The starting design was a 119-residue nanobody directed at large ribosomal subunit protein bL17 from Campylobacterales.

Target sequence: MRHKHGYRKLGRTSSHRKALLKNLAIALIEHNKIETGIYKAKELRSYIEKLTTAARVGDFNAHRHVFAYLQNKEATHKLVTEIAPKYAQRNGGYTRIQRTTFRRGDASTLATIEFV

Starting nanobody: EVKLVESGGGLVQPGGSLRLSCAASGFDVSITLIGWYRQTPGKQRDLVADIIGSSIRNYGDSVKGRFTISRDNTKNTVYLQMNSLKPEDTAVYYCARDPLVPGPLSDYWGQGTQVTVSS

Structure prediction before any mutation:
């Protein structure tokens, strides 16, 4: 436990961040493409590609695993039955990030992330 | 150029309604996290509602059931329908494009529109 504050504060921050990532992932699954800050897009890429790899298995356990993260029945179904099967012959690289707003400093840059 | 322009604020009696508009240019609202925030003097901006994708709508606890966020993709505009307004809803309301990204307010935020709820 070597974070800068007490463990309880980290859990609160982590909980807020997990909720945001979950919502962005659901929107990406629904819309196939979303725009967010470039660092959020990169974080979302890690999140969604891990889930997509798990979803490719396609069985009941894959459904339960993906649902544990998304907590959304419709998004889970779509990822497992419609999106992930497109990548059956591929390990990783399911998404692409492209900058959409160019400004000085990477922190202020927006980008799209989309399933390829 | 990215731009957000809020409108629709004003003076309204308790129990009344207002509809705020956030007209966006330079980006596509249909794929972007857009939110309404509000601020009273001396306080931080608080989330009122946000929208992304087809199904994701979030509301602050104090406005659930009274406010509705929506989007018109053909007009590239996001709306906040505010019903059953209370004096506690008095604030400057801001529209924001992905407000979790740090940066100058003018890049991601509109100028704000005042909503005043009083007898």
């Amino acid at each position: 436990m070597r974070h800068k504050h007490g463990y309880r504060k980290l859990g609160r921050t982590s909980s807020h961040r997990k909720a945001l990532l979950k919502n962005l992932a659901i929107a990406l699954i629904e819309h196939n493409k979303i725009e967010t800050g470039i660092y959020k897009a990169k974080e979302l890429r890690s999140y969604i590609e891990k889930l997509t790899t798990a979803a490719r298995v396609g069985d009941f356990n894959a459904h339960r695993h993906v649902f544990a993260y998304l907590q959304n029945k419709e998004a889970t179904h779509k990822l497992v039955t419609e999106i992930a099967p497109k990548y059956a012959q591929r390990n990783g690289g399911y998404t692409r990030i492209q900058r959409t707003t160019f400004r000085r400093g990477d922190a202020s840059t927006l980008a799209t992330i989309e399933f390829v | 150029e990215v731009k957000l322009v809020e409108s629709g604020g004003g003076l309204v009696q308790p129990g009344g309604s207002l509809r705020l508009s956030c007209a966006a240019s330079g980006f596509d609202v249909s794929i972007t996290l857009i939110g309404w925030y509000r601020q009273t003097p001396g306080k931080q901006r608080d989330l009122v509602a946000d929208i992304i994708g087809s199904s994701i709508r979030n509301y602050g606890d104090s406005v659930k059931g009274r406010f509705t966020i929506s989007r018109d993709n053909t007009k590239n505009t996001v709306y906040l329908q505010m019903n059953s307004l209370k004096p506690e809803d008095t604030a400057v309301y801001y529209c924001a494009r992905d407000p979790l990204v740090p940066g100058p307010l003018s890049d991601y935020w509109g100028q704000g529109t005042q909503v005043t709820v009083s007898s």

All structures and changes in binding were computed from predicted interfaces, not measured. Numbering is sequential along each chain, and all substitutions are in the nanobody.

In CDR1, Ile31 lay against target Lys33 and Ile34, while its backbone and Thr32 hydrogen-bonded to target Glu35. In CDR2, Ile52 touched target Ala27 and Ile34, Ile56 met target Asn23 and Ile26, and Ser54 and Ser55 hydrogen-bonded to target Glu30. In CDR3, Arg97 and Asp107 formed salt bridges with target Glu35 and Arg103, respectively. Asp98 hydrogen-bonded to target Thr36 and Gly37, and Val101 and Tyr108 contacted target Ser108 and Leu110.

## Mutant 1

Ser55→Gly ranked far lower than the starting design, its parent. The serine had hydrogen-bonded to target Glu30 through both backbone and side chain, and the mutant could not be placed reliably. Losing the hydroxyl, or loosening CDR2, may have been responsible.

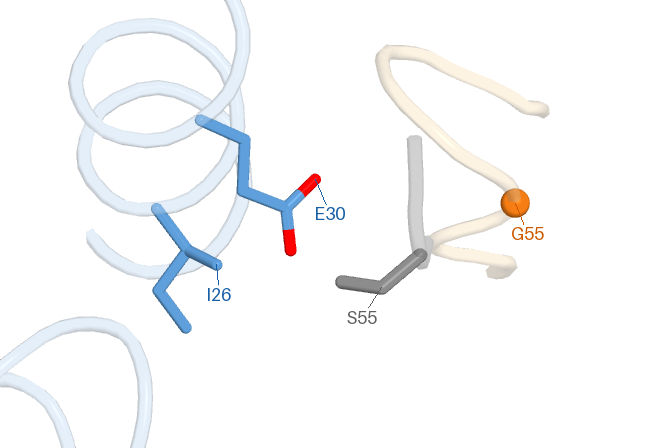
Ser55→Gly, with the old residue in gray, the new in orange, and target Ile26 and Glu30 in blue. Here and below, any dashes link polar atoms that lie close in one sampled model; the description keeps to bonds found in a majority of the models.

## Mutant 2

The predicted effect of Ile31→His with Pro102→Asp was negative. Ile31 had rested on target Lys33 and Ile34, whereas Pro102 in CDR3 only grazed target Ala107 and Ser108. No dependable complex emerged, and the two effects could not be separated.

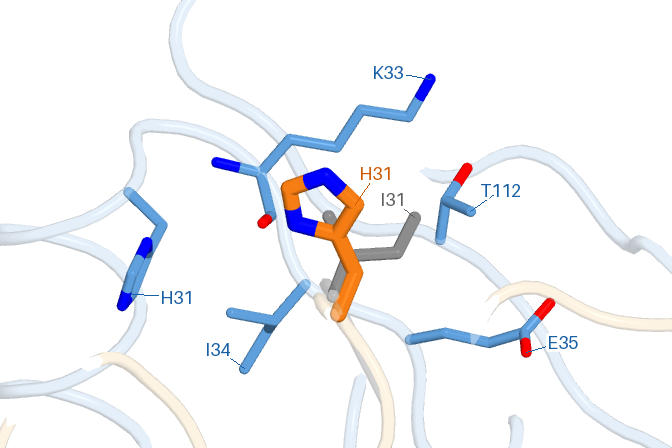
Nanobody Ile31→His beside target Lys33, Ile34 and Glu35.

## Mutant 3

Ser30→Ile with Leu105→Ser ranked higher and became the parent. In CDR1, isoleucine packed against target His31, which serine had only brushed. Position 105 in CDR3 made no lasting contact in either form, so added nonpolar contact with the histidine ring is a plausible, though unisolated, cause.

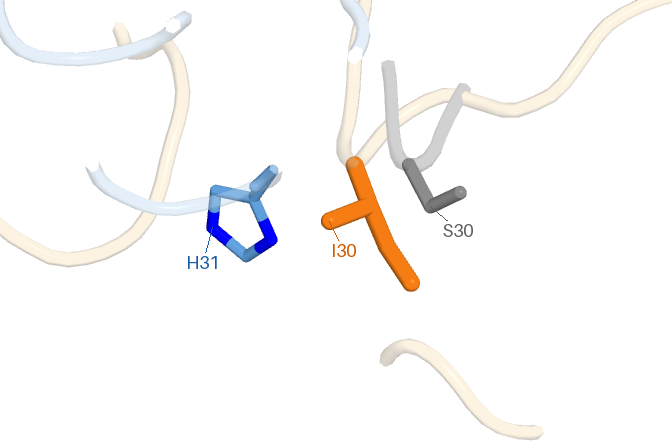
Ser30→Ile next to target His31.

## Mutant 4

Together, Ser55→Gly and Ile56→Tyr were expected to hurt. Glycine gave up the hydrogen bonds to target Glu30, and tyrosine touched target Asn23 but not Ile26. The nanobody moved, taking Ile52 off target Ala27 and Ile34. New contacts, including a salt bridge from Asp50 to target Arg12, apparently did not compensate.

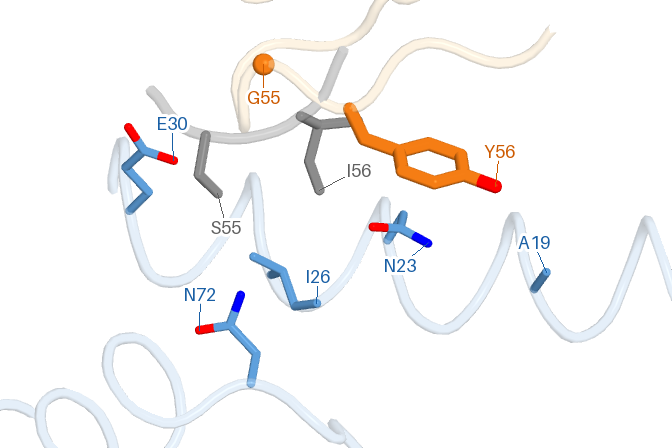
Ser55→Gly and Ile56→Tyr with target Asn23, Ile26 and Glu30.

## Mutant 5

Ile56→Asn alone ranked lower than the parent. Asparagine still reached target Asn23 and Ile26, but the pose changed, and hydrogen bonds from Ser54 to target His31 and from the Ser55 side chain to target Glu30 disappeared. Isoleucine may hold CDR2 better against this partly nonpolar helix face.

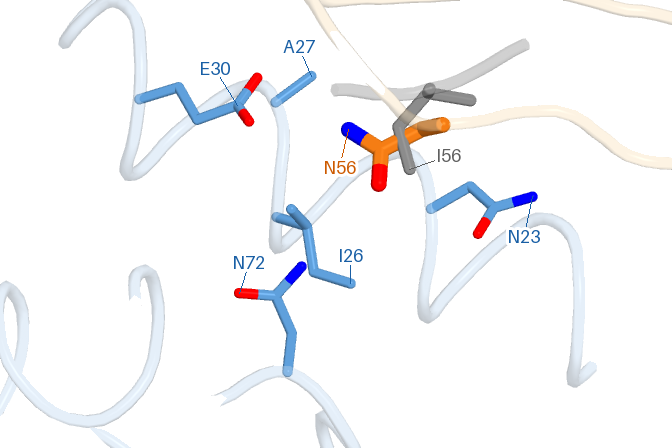
Ile56→Asn near target Asn23, Ile26 and Glu30.

## Mutant 6

Ile52→Val plus Ser55→Tyr had a strongly negative predicted effect, with no credible binding pose. Valine shortened a side chain that had touched target Ala27 and Ile34, while tyrosine put a bulky ring where serine had bonded to target Glu30. Either could have unseated CDR2.

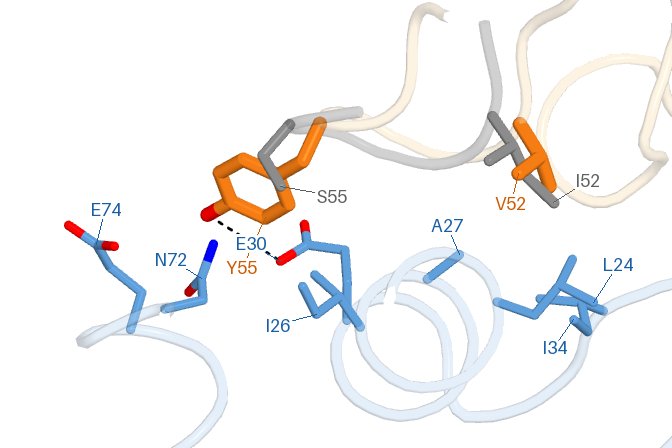
Ile52→Val and Ser55→Tyr with target Ala27, Glu30 and Ile34.

## Mutant 7

The mutant carrying Ile30→Thr and Gly53→Trp ranked far lower. Ile30 had leaned on target His31, and Gly53 had lightly touched target Ala27, Glu30 and His31. Tryptophan may not fit so near the helix, but the mutant's placement was too uncertain to tell.

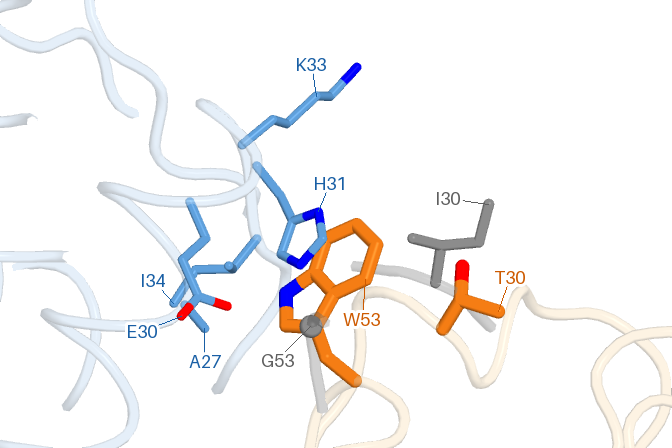
Ile30→Thr and Gly53→Trp beside target Ala27, Glu30 and His31.

## Mutant 8

Combining Ile31→Thr with Asp98→Tyr was expected to hurt greatly. It removed both the isoleucine lying on target Lys33 and Ile34 and the carboxylate bonded to target Thr36 and Gly37. No reliable pose remained to show what replaced those contacts.

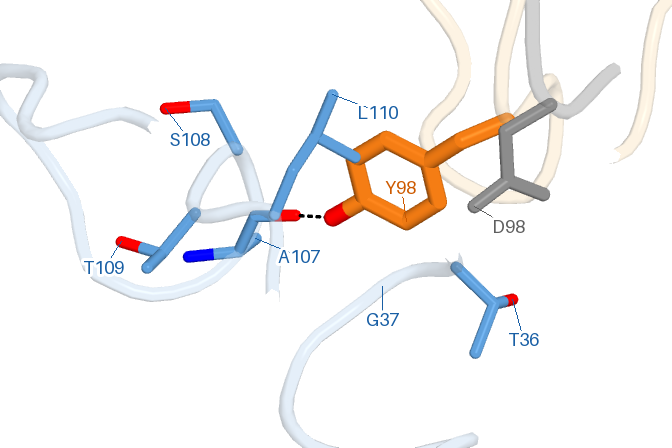
Asp98→Tyr near target Thr36, Gly37 and Leu110.

## Mutant 9

For Ile31→Glu alone, the predicted effect was strongly negative, and the nanobody had no well-defined position. Isoleucine had covered target Lys33 and Ile34 while pairing with the backbone of target Glu35. Despite the nearby lysine, a charge was probably costly to bury there.

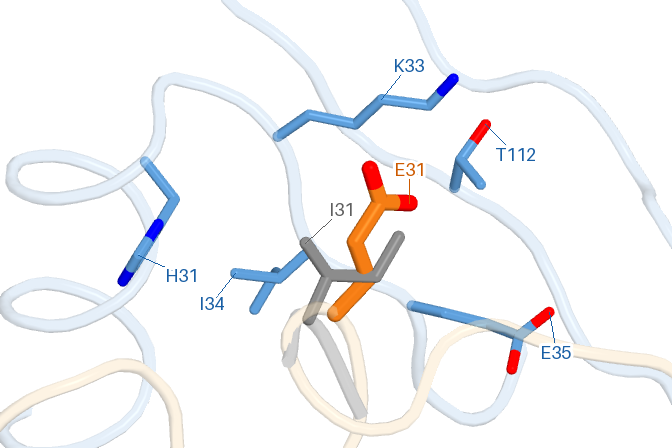
Ile31→Glu laid onto the parent's pose, with target Lys33, Ile34 and Glu35.

## Mutant 10

Ile52→Asn with Tyr108→Gln ranked far below the parent. Ile52 had contacted target Ala27 and Ile34, and Tyr108 had engaged target Ser108 and Leu110. Polar amides may suit these largely nonpolar contacts poorly, although no trustworthy complex showed which loss mattered.

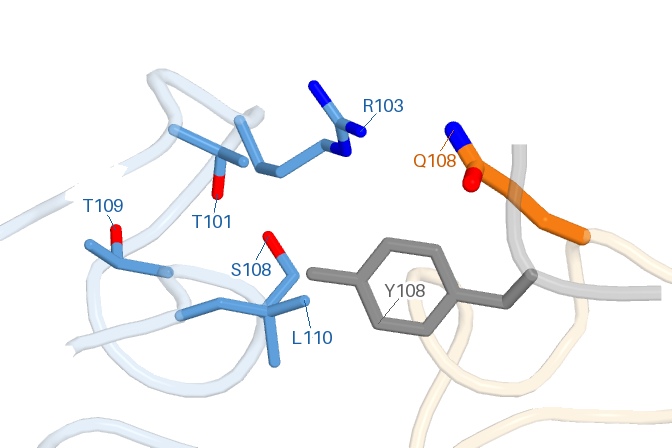
Tyr108→Gln overlaid on the parent's pose, near target Ser108 and Leu110.

## Mutant 11

Gly53→Ala and Asp98→Glu were jointly expected to hurt. Alanine gained packing with target Ala27, while glutamate kept the hydrogen bond to target Thr36 but lost that to the Gly37 backbone. In the altered pose, Ser54 no longer bonded to target His31. Either enlargement may have disturbed a close fit.

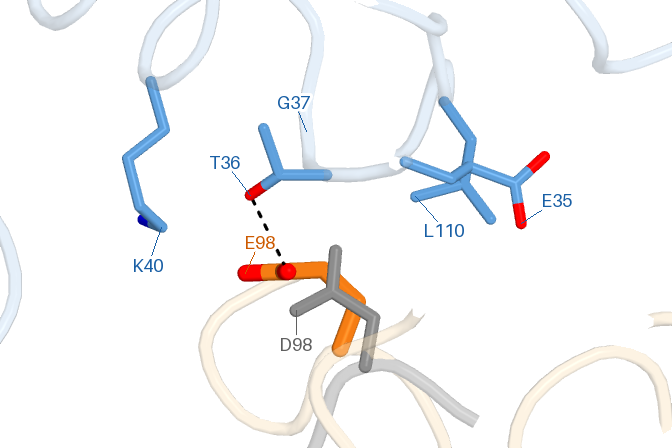
Asp98→Glu with target Thr36, Gly37 and Leu110.

## Mutant 12

The predicted effect of nanobody Ile34→Val with Leu100→Tyr was positive, and both were carried forward. Position 34 in CDR1 had no persistent target contact before or after. In CDR3, leucine had touched target Leu20 and Lys40, whereas tyrosine rested on Leu20 in a shifted pose. The ring may suit that helix surface, but the contacts alone did not explain the gain.

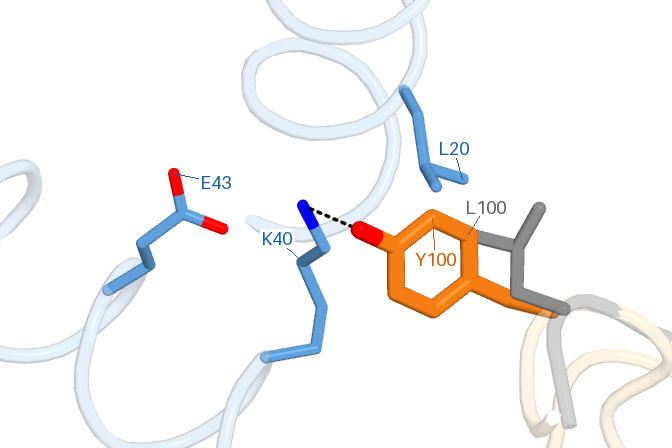
Leu100→Tyr near target Leu20, Lys40 and Glu43.

## Mutant 13

Thr32→Val was expected to help and was retained in the parent. The hydrogen bond to target Glu35 gave way to packing against the same residue, and the pose adjusted, drawing Val101 off target Ser108. Because Arg97 already paired with that glutamate, a similarly sized nonpolar group may have served better than a hydroxyl.

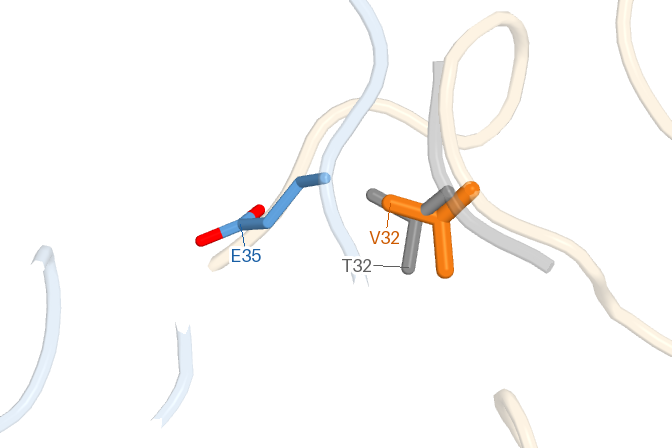
Thr32→Val beside target Glu35.

## Mutant 14

On its own, Ile31→Thr ranked lower. Threonine preserved the backbone hydrogen bond to target Glu35 and the contact with target Ile34, but exchanged target Lys33 for His31. Asp98 also gained a salt bridge to target Lys40. As with the other variants at position 31, the result suggested that isoleucine's hydrophobic bulk mattered.

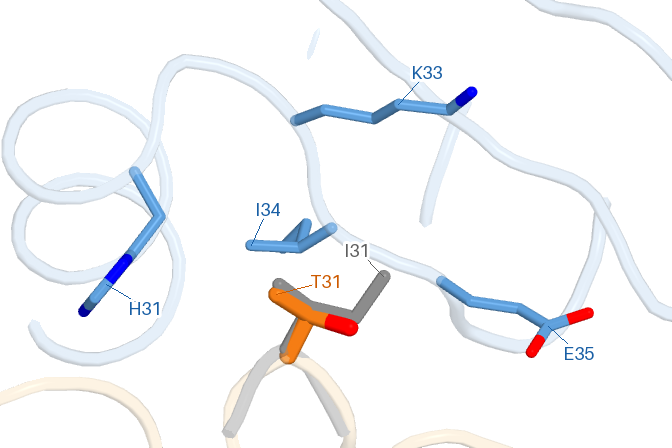
Ile31→Thr with target His31, Lys33, Ile34 and Glu35.

## Mutant 15

Pairing Ile56→Gln with Tyr100→Leu had a strongly negative predicted effect. Glutamine still met target Asn23 and Ile26, while leucine touched target Lys40 instead of His16 and Leu20, where tyrosine lay in this parent. The nanobody shifted, and Ser55 lost its hydrogen bonds to target Glu30. This resembled the disruption seen with Asn56, though both substitutions may have contributed.

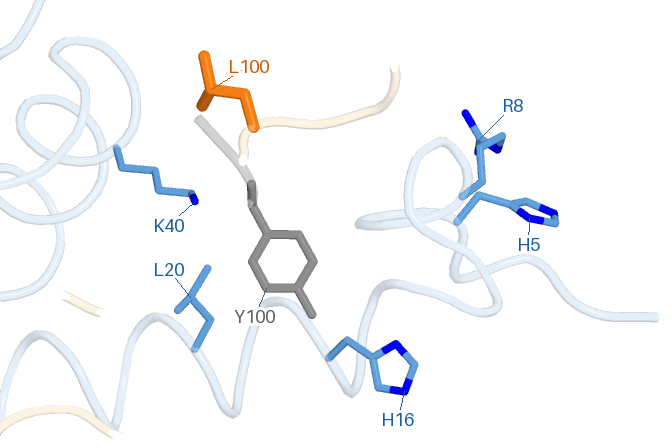
Tyr100→Leu near target His16, Leu20 and Lys40.

## Mutant 16

Ile52→Val with Asp98→Glu ranked lower. Valine maintained contact with target Ala27, and glutamate again bonded to target Thr36 but not Gly37. The pose moved, bringing Ser55 into a hydrogen bond with target Asn72. The shorter aspartate may fit better, but position 98 was never changed alone.

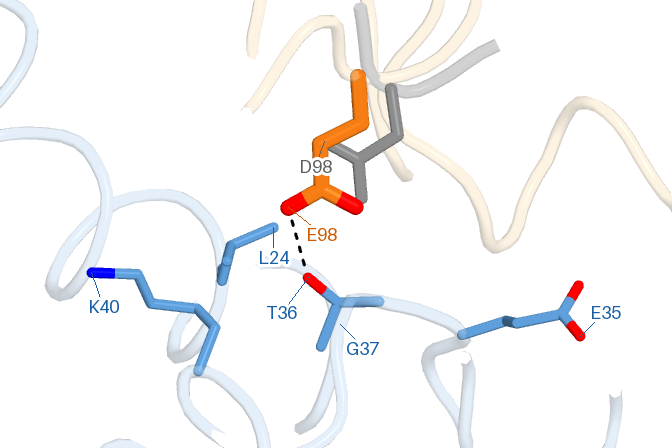
Asp98→Glu beside target Thr36, Gly37 and Lys40.

## Final design and target preferences

Mutant 13 was the best design overall, carrying Ser30→Ile, Thr32→Val, Ile34→Val, Leu100→Tyr and Leu105→Ser. It ranked far higher than the start, and its interface was predicted with confidence.

Final nanobody: EVKLVESGGGLVQPGGSLRLSCAASGFDVIIVLVGWYRQTPGKQRDLVADIIGSSIRNYGDSVKGRFTISRDNTKNTVYLQMNSLKPEDTAVYYCARDPYVPGPSSDYWGQGTQVTVSS

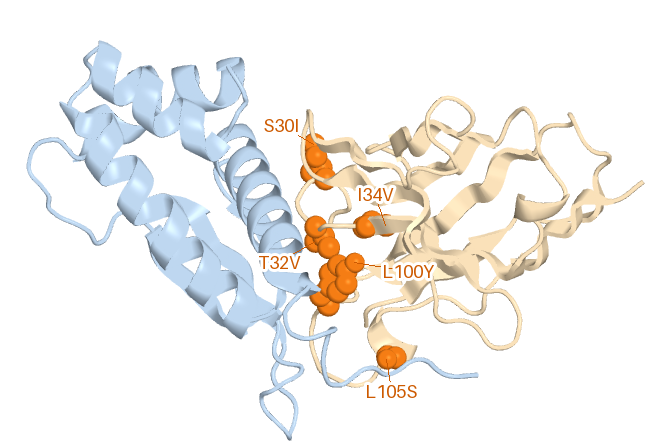
The final complex, with the target in pale blue, the nanobody in pale orange and side chains differing from the start as orange spheres.

The predictions favored branched, nonpolar CDR1 side chains: Ile30 against target His31, Ile31 against target Lys33 and Ile34, and Val32 against target Glu35. In CDR2, they favored Ile52 on target Ala27 and Ile56 on target Asn23 and Ile26, flanking Gly53 and the small, polar Ser54 and Ser55, which supplied hydrogen bonds to target Glu30 and His31. The preferred CDR3 paired Arg97 with target Glu35 and Asp98 with target Thr36 and Gly37, and set aromatic Tyr100 on target His16 and Leu20 and Tyr108 on target Leu110.

The predictions most directly disfavored polar or charged replacements for Ile31, an amide at nanobody position 56 and glycine at 55. On the evidence of paired substitutions only, they also argued against enlarging nanobody residues 53, 55 or 98, or replacing Ile52 or Tyr108 with a smaller or more polar side chain.